Scientist: The site centres on a helical serine whose backbone is within reach of the binder's loops. The target is the CRISPR-associated endoribonuclease Cas2 from Chloroflexota, and the binder is a nanobody.

The target sequence is: MNDGRSFYVLAYDISDDRRRLKLARLMESLGVRVQGSVFEAYLTATELERLLRRCSKILKKEEDSLRIYRLCTACRENIRTEGKGKITPPPQVTVI

The starting nanobody is: EVQLVESGGGLVQPGGSLRLSCAASGGDFDLFNIGWFRQAPGKEREFVAAINTVLGRTAYADSVKGRFTISADNSKNTAYLQMNSLKPEDTAVYYCAKLSYGEWTDWGQGTLVTVSS

Here is the predicted structure of the unmutated complex.
Amino acid sequence: MNDGRSFYVLAYDISDDRRRLKLARLMESLGVRVQGSVFEAYLTATELERLLRRCSKILKKEEDSLRIYRLCTACRENIRTEGKGKITPPPQVTVI
Amino acid sequence: EVQLVESGGGLVQPGGSLRLSCAASGGDFDLFNIGWFRQAPGKEREFVAAINTVLGRTAYADSVKGRFTISADNSKNTAYLQMNSLKPEDTAVYYCAKLSYGEWTDWGQGTLVTVSS
Repeated sequence: MNDGRSFYVLAYDISDDRRRLKLARLMESLGVRVQGSVFEAYLTATELERLLRRCSKILKKEEDSLRIYRLCTACRENIRTEGKGKITPPPQVTVI
Repeated sequence: EVQLVESGGGLVQPGGSLRLSCAASGGDFDLFNIGWFRQAPGKEREFVAAINTVLGRTAYADSVKGRFTISADNSKNTAYLQMNSLKPEDTAVYYCAKLSYGEWTDWGQGTLVTVSS
């Protein structure tokens, strides 16, 4: 049955190299990089809140931005890719 | 560059318990995804448990579910594997690793766990 996870697309714009690297490492720990500053992840609501708390320690609100799109299953299935990109599949047991 | 060091292994009787530690040192460290693996003599290394320290998400091999518990203390840069109800088939060298770019890396040297009468 549904494990409470939703599909998210997380996109950021961070000008500082050090902060950008820290956020990218965080995103890589829980999702898949699909573009330079765009990640896809499956998260519960509680997990998203934990992620946002970590992000707030990295971002500078006056300089940086983070956008988070929650996509329904049907919307995710209709994502169109051109070129070499692929849509992130749901996580496997050995990937958390 | 991160170094992971396992500790806490030893000899224990069947049904006993041990707690393994995986301590991280060096580098600008992020223990976001830490996993425990084990390797018995003559066998391939197999997955045991993993934790995502940001999300609190855990995963366990079927053979250890309900008996082993993985946890982490970010303030000490350490992950733990609590092993209860140990069986002879749990005998192995236990390794920890971190997940980087979809691969388990920075393997420690291992800590031996022997479960026998």

Colleague: That serine is target S29, numbering sequentially along each chain rather than by an antibody scheme. All structures and binding outcomes here are computed predictions, not assay measurements.

Scientist: What does N52W do in the nanobody's CDR2?

Colleague: It is predicted to diminish binding sharply. Binder N52 hydrogen-bonds to the backbone of target S29 and rests against target I96. With tryptophan, no reliable complex emerges. The large ring probably cannot fit where the small amide makes its bond.

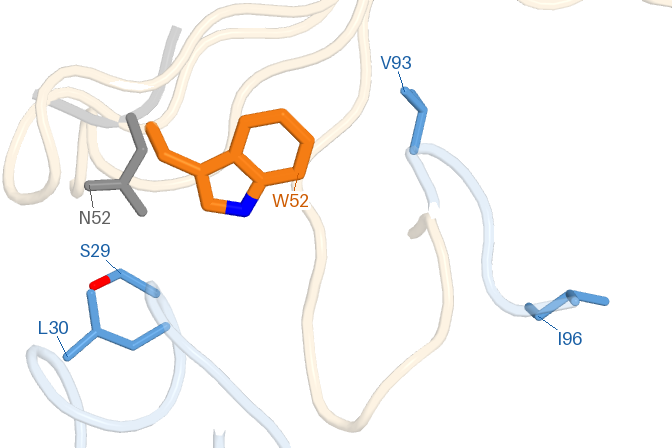
N52W is shown near target S29, L30 and I96, with the old side chain gray, the new one orange and target residues blue. Here and below, any dashes link polar atoms that lie close in one sampled model; the text goes by what most predictions agree on, which may be fewer bonds.

Scientist: How about A50V/R57S/Y101F?

Colleague: This mutant badly underperforms in silico. In CDR2, A50 touches target I96, while R57 forms a salt bridge with target E47 and a hydrogen bond to the backbone of target Y42, despite lying beside the like-charged target R5. In CDR3, Y101 leans on target E28. The mutant's placement is uncertain. Losing the salt bridge is a plausible cause, but the swaps cannot be judged separately.

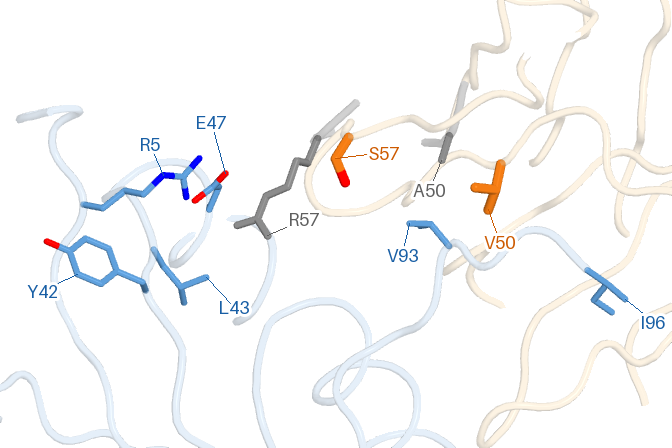
R57S and A50V are shown with target R5, Y42, E47 and I96.

Scientist: And T53Y, also in CDR2?

Colleague: Predicted affinity decreases. Binder T53 only grazes target R54, and with tyrosine the binding mode becomes unclear. There is little contact to lose, so the ring may crowd its surroundings or disturb the loop.

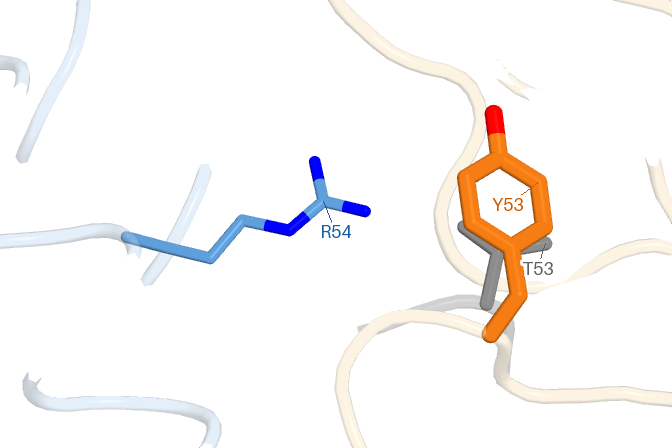
T53Y is shown beside target R54.

Scientist: What happens with L55G?

Colleague: It is predicted to be very harmful. L55, in CDR2, nestles against target L30, L43 and E47, and its backbone hydrogen-bonds to target R50. Glycine gives no dependable pose. It keeps a backbone but removes the hydrophobic side chain and loosens the loop, and either change could matter.

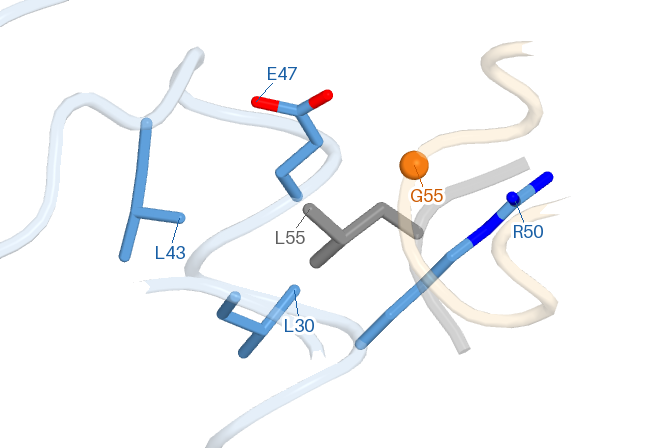
L55G is shown among target L30, L43, E47 and R50.

Scientist: What about F32Y/R57L/Y101H?

Colleague: Predicted affinity drops steeply. F32, in CDR1, lies across target R25, L26 and S29, and the mutant has no trustworthy fit to compare with that. Leucine cannot reproduce the polar bonds of binder R57, and histidine changes the ring that meets target E28. No single swap can take the blame.

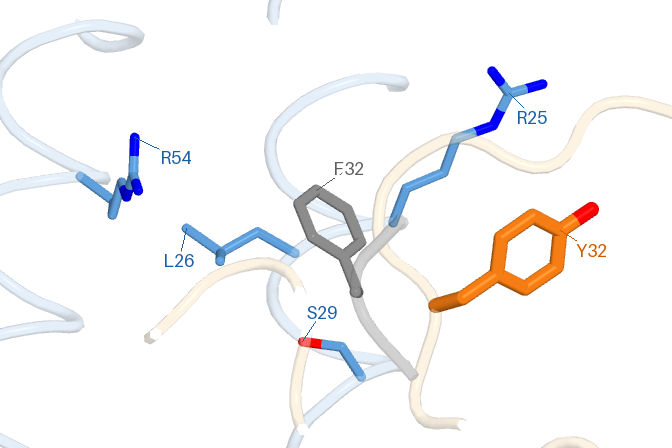
F32Y is shown with target R25, L26, S29 and R54.

Scientist: How does I51T fare?

Colleague: It is predicted to be harmless, with no real gain. Isoleucine and threonine at this CDR2 position both just brush target I96, so the interface seems to ask little of it. The working design remains the starting sequence.

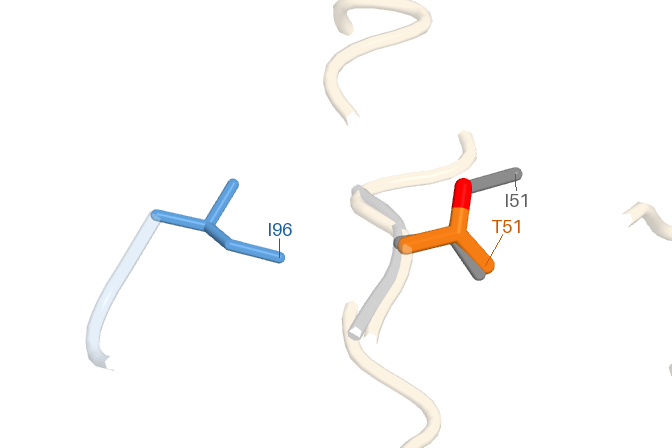
I51T is shown near target I96.

Scientist: What does F32R do?

Colleague: It underperforms by a wide margin in silico. The ring's contacts with target R25, L26 and S29 give way to an unresolved pose. Arginine replaces a flat aromatic surface with a flexible, positive chain near target R25 and R54, which probably costs packing and adds repulsion.

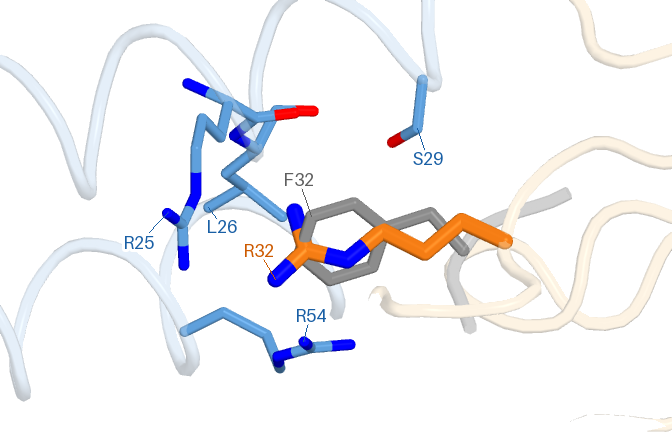
F32R is shown against target R25, L26, S29 and R54.

Scientist: And L55R?

Colleague: That is predicted to diminish binding greatly. Arginine might in principle pair with target E47, but no convincing complex forms. The spot that leucine fills is lined by target L30 and L43, likely poor company for a charge.

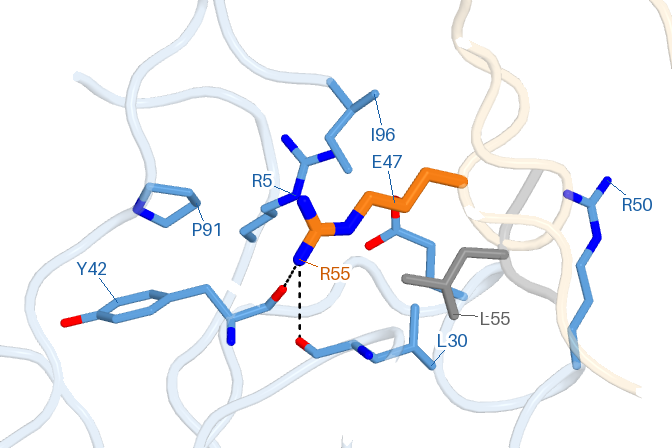
L55R is shown with target L30, Y42, E47 and R50.

Scientist: What about L55Q?

Colleague: Predicted affinity again falls a long way, and the nanobody has no settled position. Glutamine is uncharged and near leucine's size, but polar. Together with glycine and arginine, it suggests that target L30 and L43 need a hydrophobic partner.

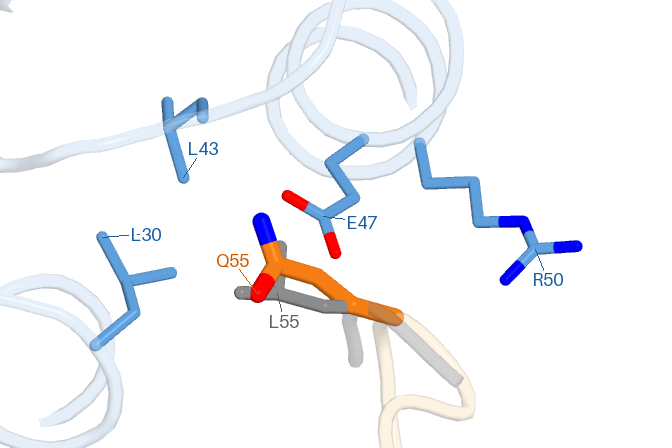
L55Q is laid onto the earlier design's pose, among target L30, L43, E47 and R50.

Scientist: How does its neighbour respond to V54A?

Colleague: The swap is predicted to be severely harmful. Binder V54 sits against target L26 and R54, and with alanine the docking becomes unreliable. The branched side chain presumably fills space that a lone methyl leaves empty.

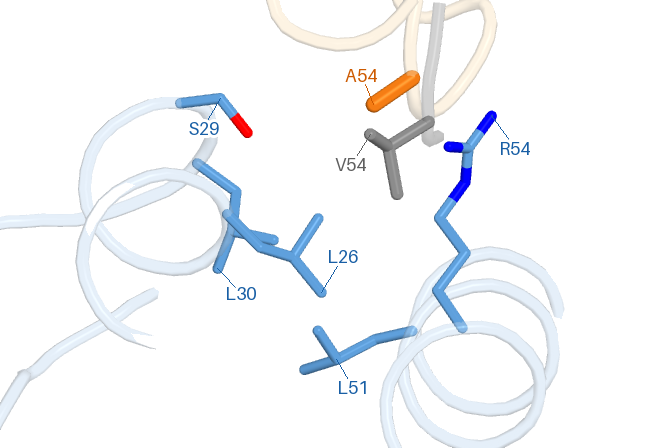
V54A is shown with target L26, L30, L51 and R54.

Scientist: What comes of D30W in CDR1?

Colleague: The mutant underperforms in silico, and its pose is in doubt. Binder D30 makes only glancing contact with target R25, so direct contacts explain little. A negative charge may simply suit this arginine-rich surface better than a bulky ring.

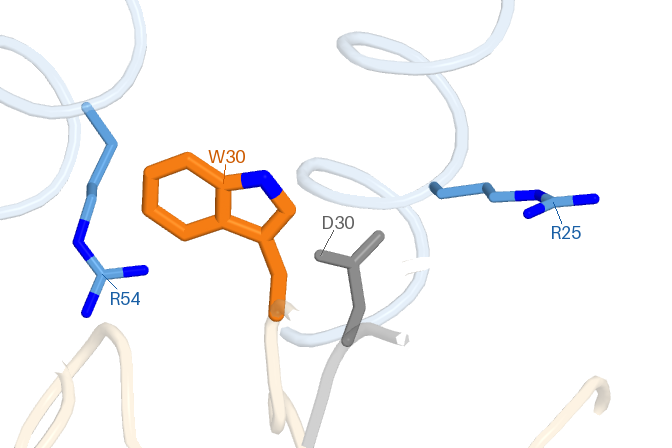
D30W is shown near target R25 and R54.

Scientist: And T53Q/V54Q/R57Y?

Colleague: Predicted affinity decreases heavily, with no credible arrangement of the complex. Binder position 53 has little contact to lose, but V54Q puts a longer, polar chain against target L26, and R57Y removes the charge that pairs with target E47. Any of the swaps could contribute.

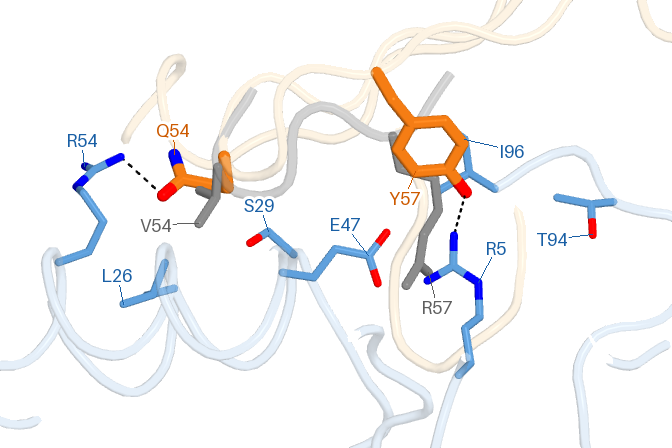
R57Y and V54Q are shown with target R5, L26, E47 and R54.

Scientist: What does F32Y/V54T/Y101R do?

Colleague: It outperforms the starting sequence in silico and becomes the working design. Binder Y32 keeps the ring's contacts with target R25, L26 and S29 and also reaches target R54. Binder T54 still meets target L26 and R54, adds L30 and L51, and hydrogen-bonds to that arginine. Threonine has valine's branched shape plus a hydroxyl, which seems apt where leucines border a charged residue. Binder R101 gives up target E28 and finds no stable partner. The credit belongs to the set, though F32Y evidently need not be harmful, despite appearing in an earlier losing mutant.

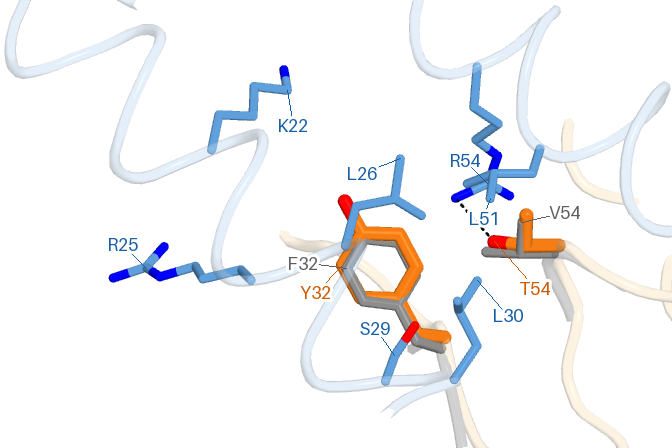
V54T and F32Y are shown with target R25, L26, S29, L30, L51 and R54.

Scientist: How about A59L on that background?

Colleague: Predicted affinity is essentially unchanged. Binder A59, in CDR2, skims target V93, while leucine lies against both V93 and T94. Extra contact with the target's tail brings no evident benefit, so the working design keeps alanine.

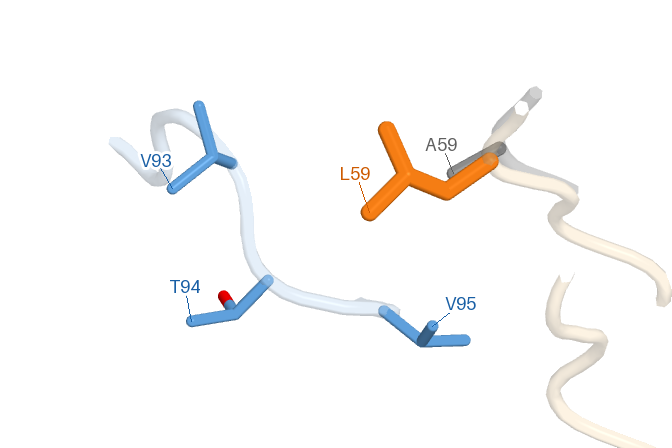
A59L is shown beside target V93, T94 and V95.

Scientist: And G56K, in the same loop?

Colleague: It is predicted to boost binding, and joins the working design. Glycine hardly reaches target R50, whereas lysine lies against it, presumably through its hydrocarbon stem, since both tips are positive. CDR1 also rearranges: binder D30 now contacts target R54 and forms a salt bridge with it, binder L31 meets target K22, and binder Y32 loses its packing against target R25, L26 and S29. The gain may owe as much to that shift as to the lysine's own contact.

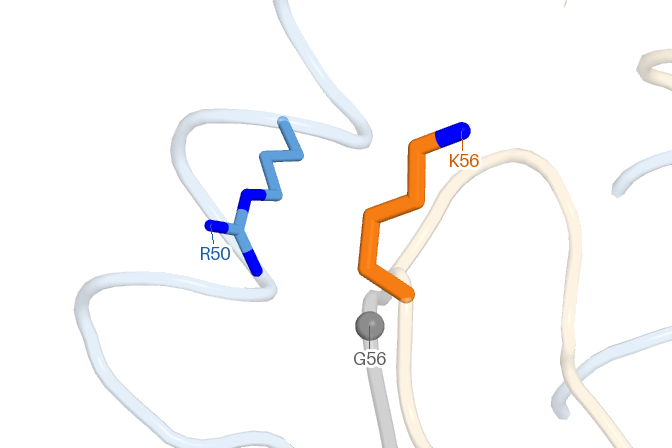
G56K is shown next to target R50.

Scientist: What happens with D30W/N52Y/T54D?

Colleague: This mutant is predicted to be far more harmful than helpful: it falls well below the working design and yields no clear pose. It removes binder D30's salt bridge to target R54, replaces the amide of N52, now bonded to both the backbone and side chain of target S29, and puts a charge against target L26. Each is a plausible liability, but their shares are unknown.

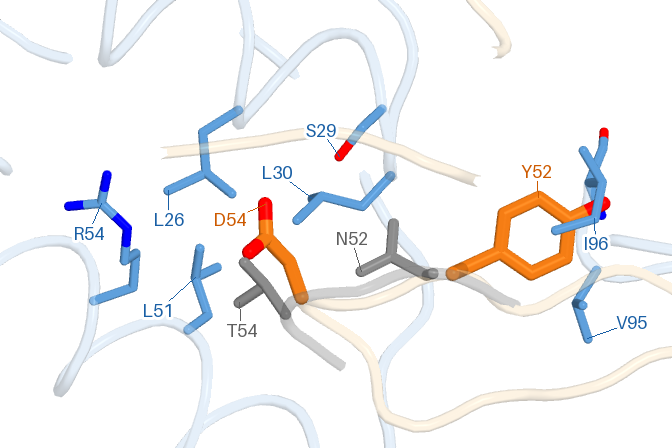
T54D and N52Y are laid onto the earlier design's pose, with target L26, S29, L30 and R54.

Scientist: What does T53P do?

Colleague: Predicted affinity increases greatly, and the swap is kept. Neither threonine nor proline holds a steady contact with the target here, but binder D28 in CDR1 gains a salt bridge with target R54. Proline restricts the backbone and may hold CDR2 in a favorable shape, which tyrosine would not do. That is an inference, as the local contacts cannot explain the gain.

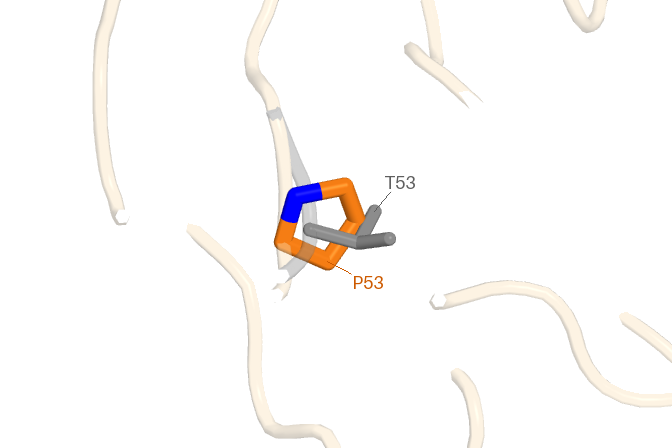
T53P is shown with no target residue close enough to be drawn.

Scientist: Which design comes out best overall?

Colleague: The one carrying F32Y/T53P/T54's parent swap V54T, together with G56K and Y101R. It far outperforms the start in silico, and its interface is predicted with confidence.

Its sequence is: EVQLVESGGGLVQPGGSLRLSCAASGGDFDLYNIGWFRQAPGKEREFVAAINPTLKRTAYADSVKGRFTISADNSKNTAYLQMNSLKPEDTAVYYCAKLSRGEWTDWGQGTLVTVSS

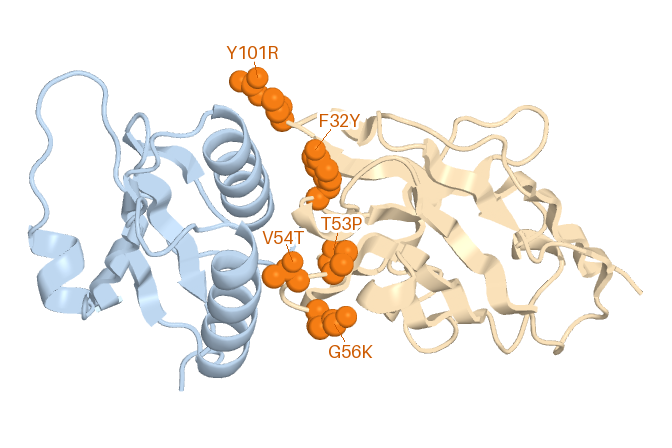
The whole final complex is shown with the target pale blue, the binder pale orange and the side chains that differ from the start as orange spheres.

Scientist: So what does this target want from a binder?

Colleague: The predictions favor an interface built around CDR2. They favor leucine at binder 55 against target L30 and L43, and a small, branched side chain at 54 against target L26. Asparagines at binder 33 and 52 hydrogen-bond to target S29. Arginine at binder 57 pairs with target E47 and the Y42 backbone, although it is never swapped alone. Proline at 53 and lysine at 56 each help in silico, perhaps partly by repositioning the loops.

In CDR1, the predictions favor an aromatic ring at 32, which meets target R25 in the final model, and aspartates facing the target's positive side chains: binder D28 pairs with target K22 and R54, and binder D30 with R54. Binder 51 and 59 tolerate the swaps tried, and binder R101, near the like-charged target R25, has no demonstrated benefit of its own.

The predictions argue against large rings at binder 30, 52 and 53, arginine at 32, shrinking 54 or 55, and a polar or charged side chain at 55.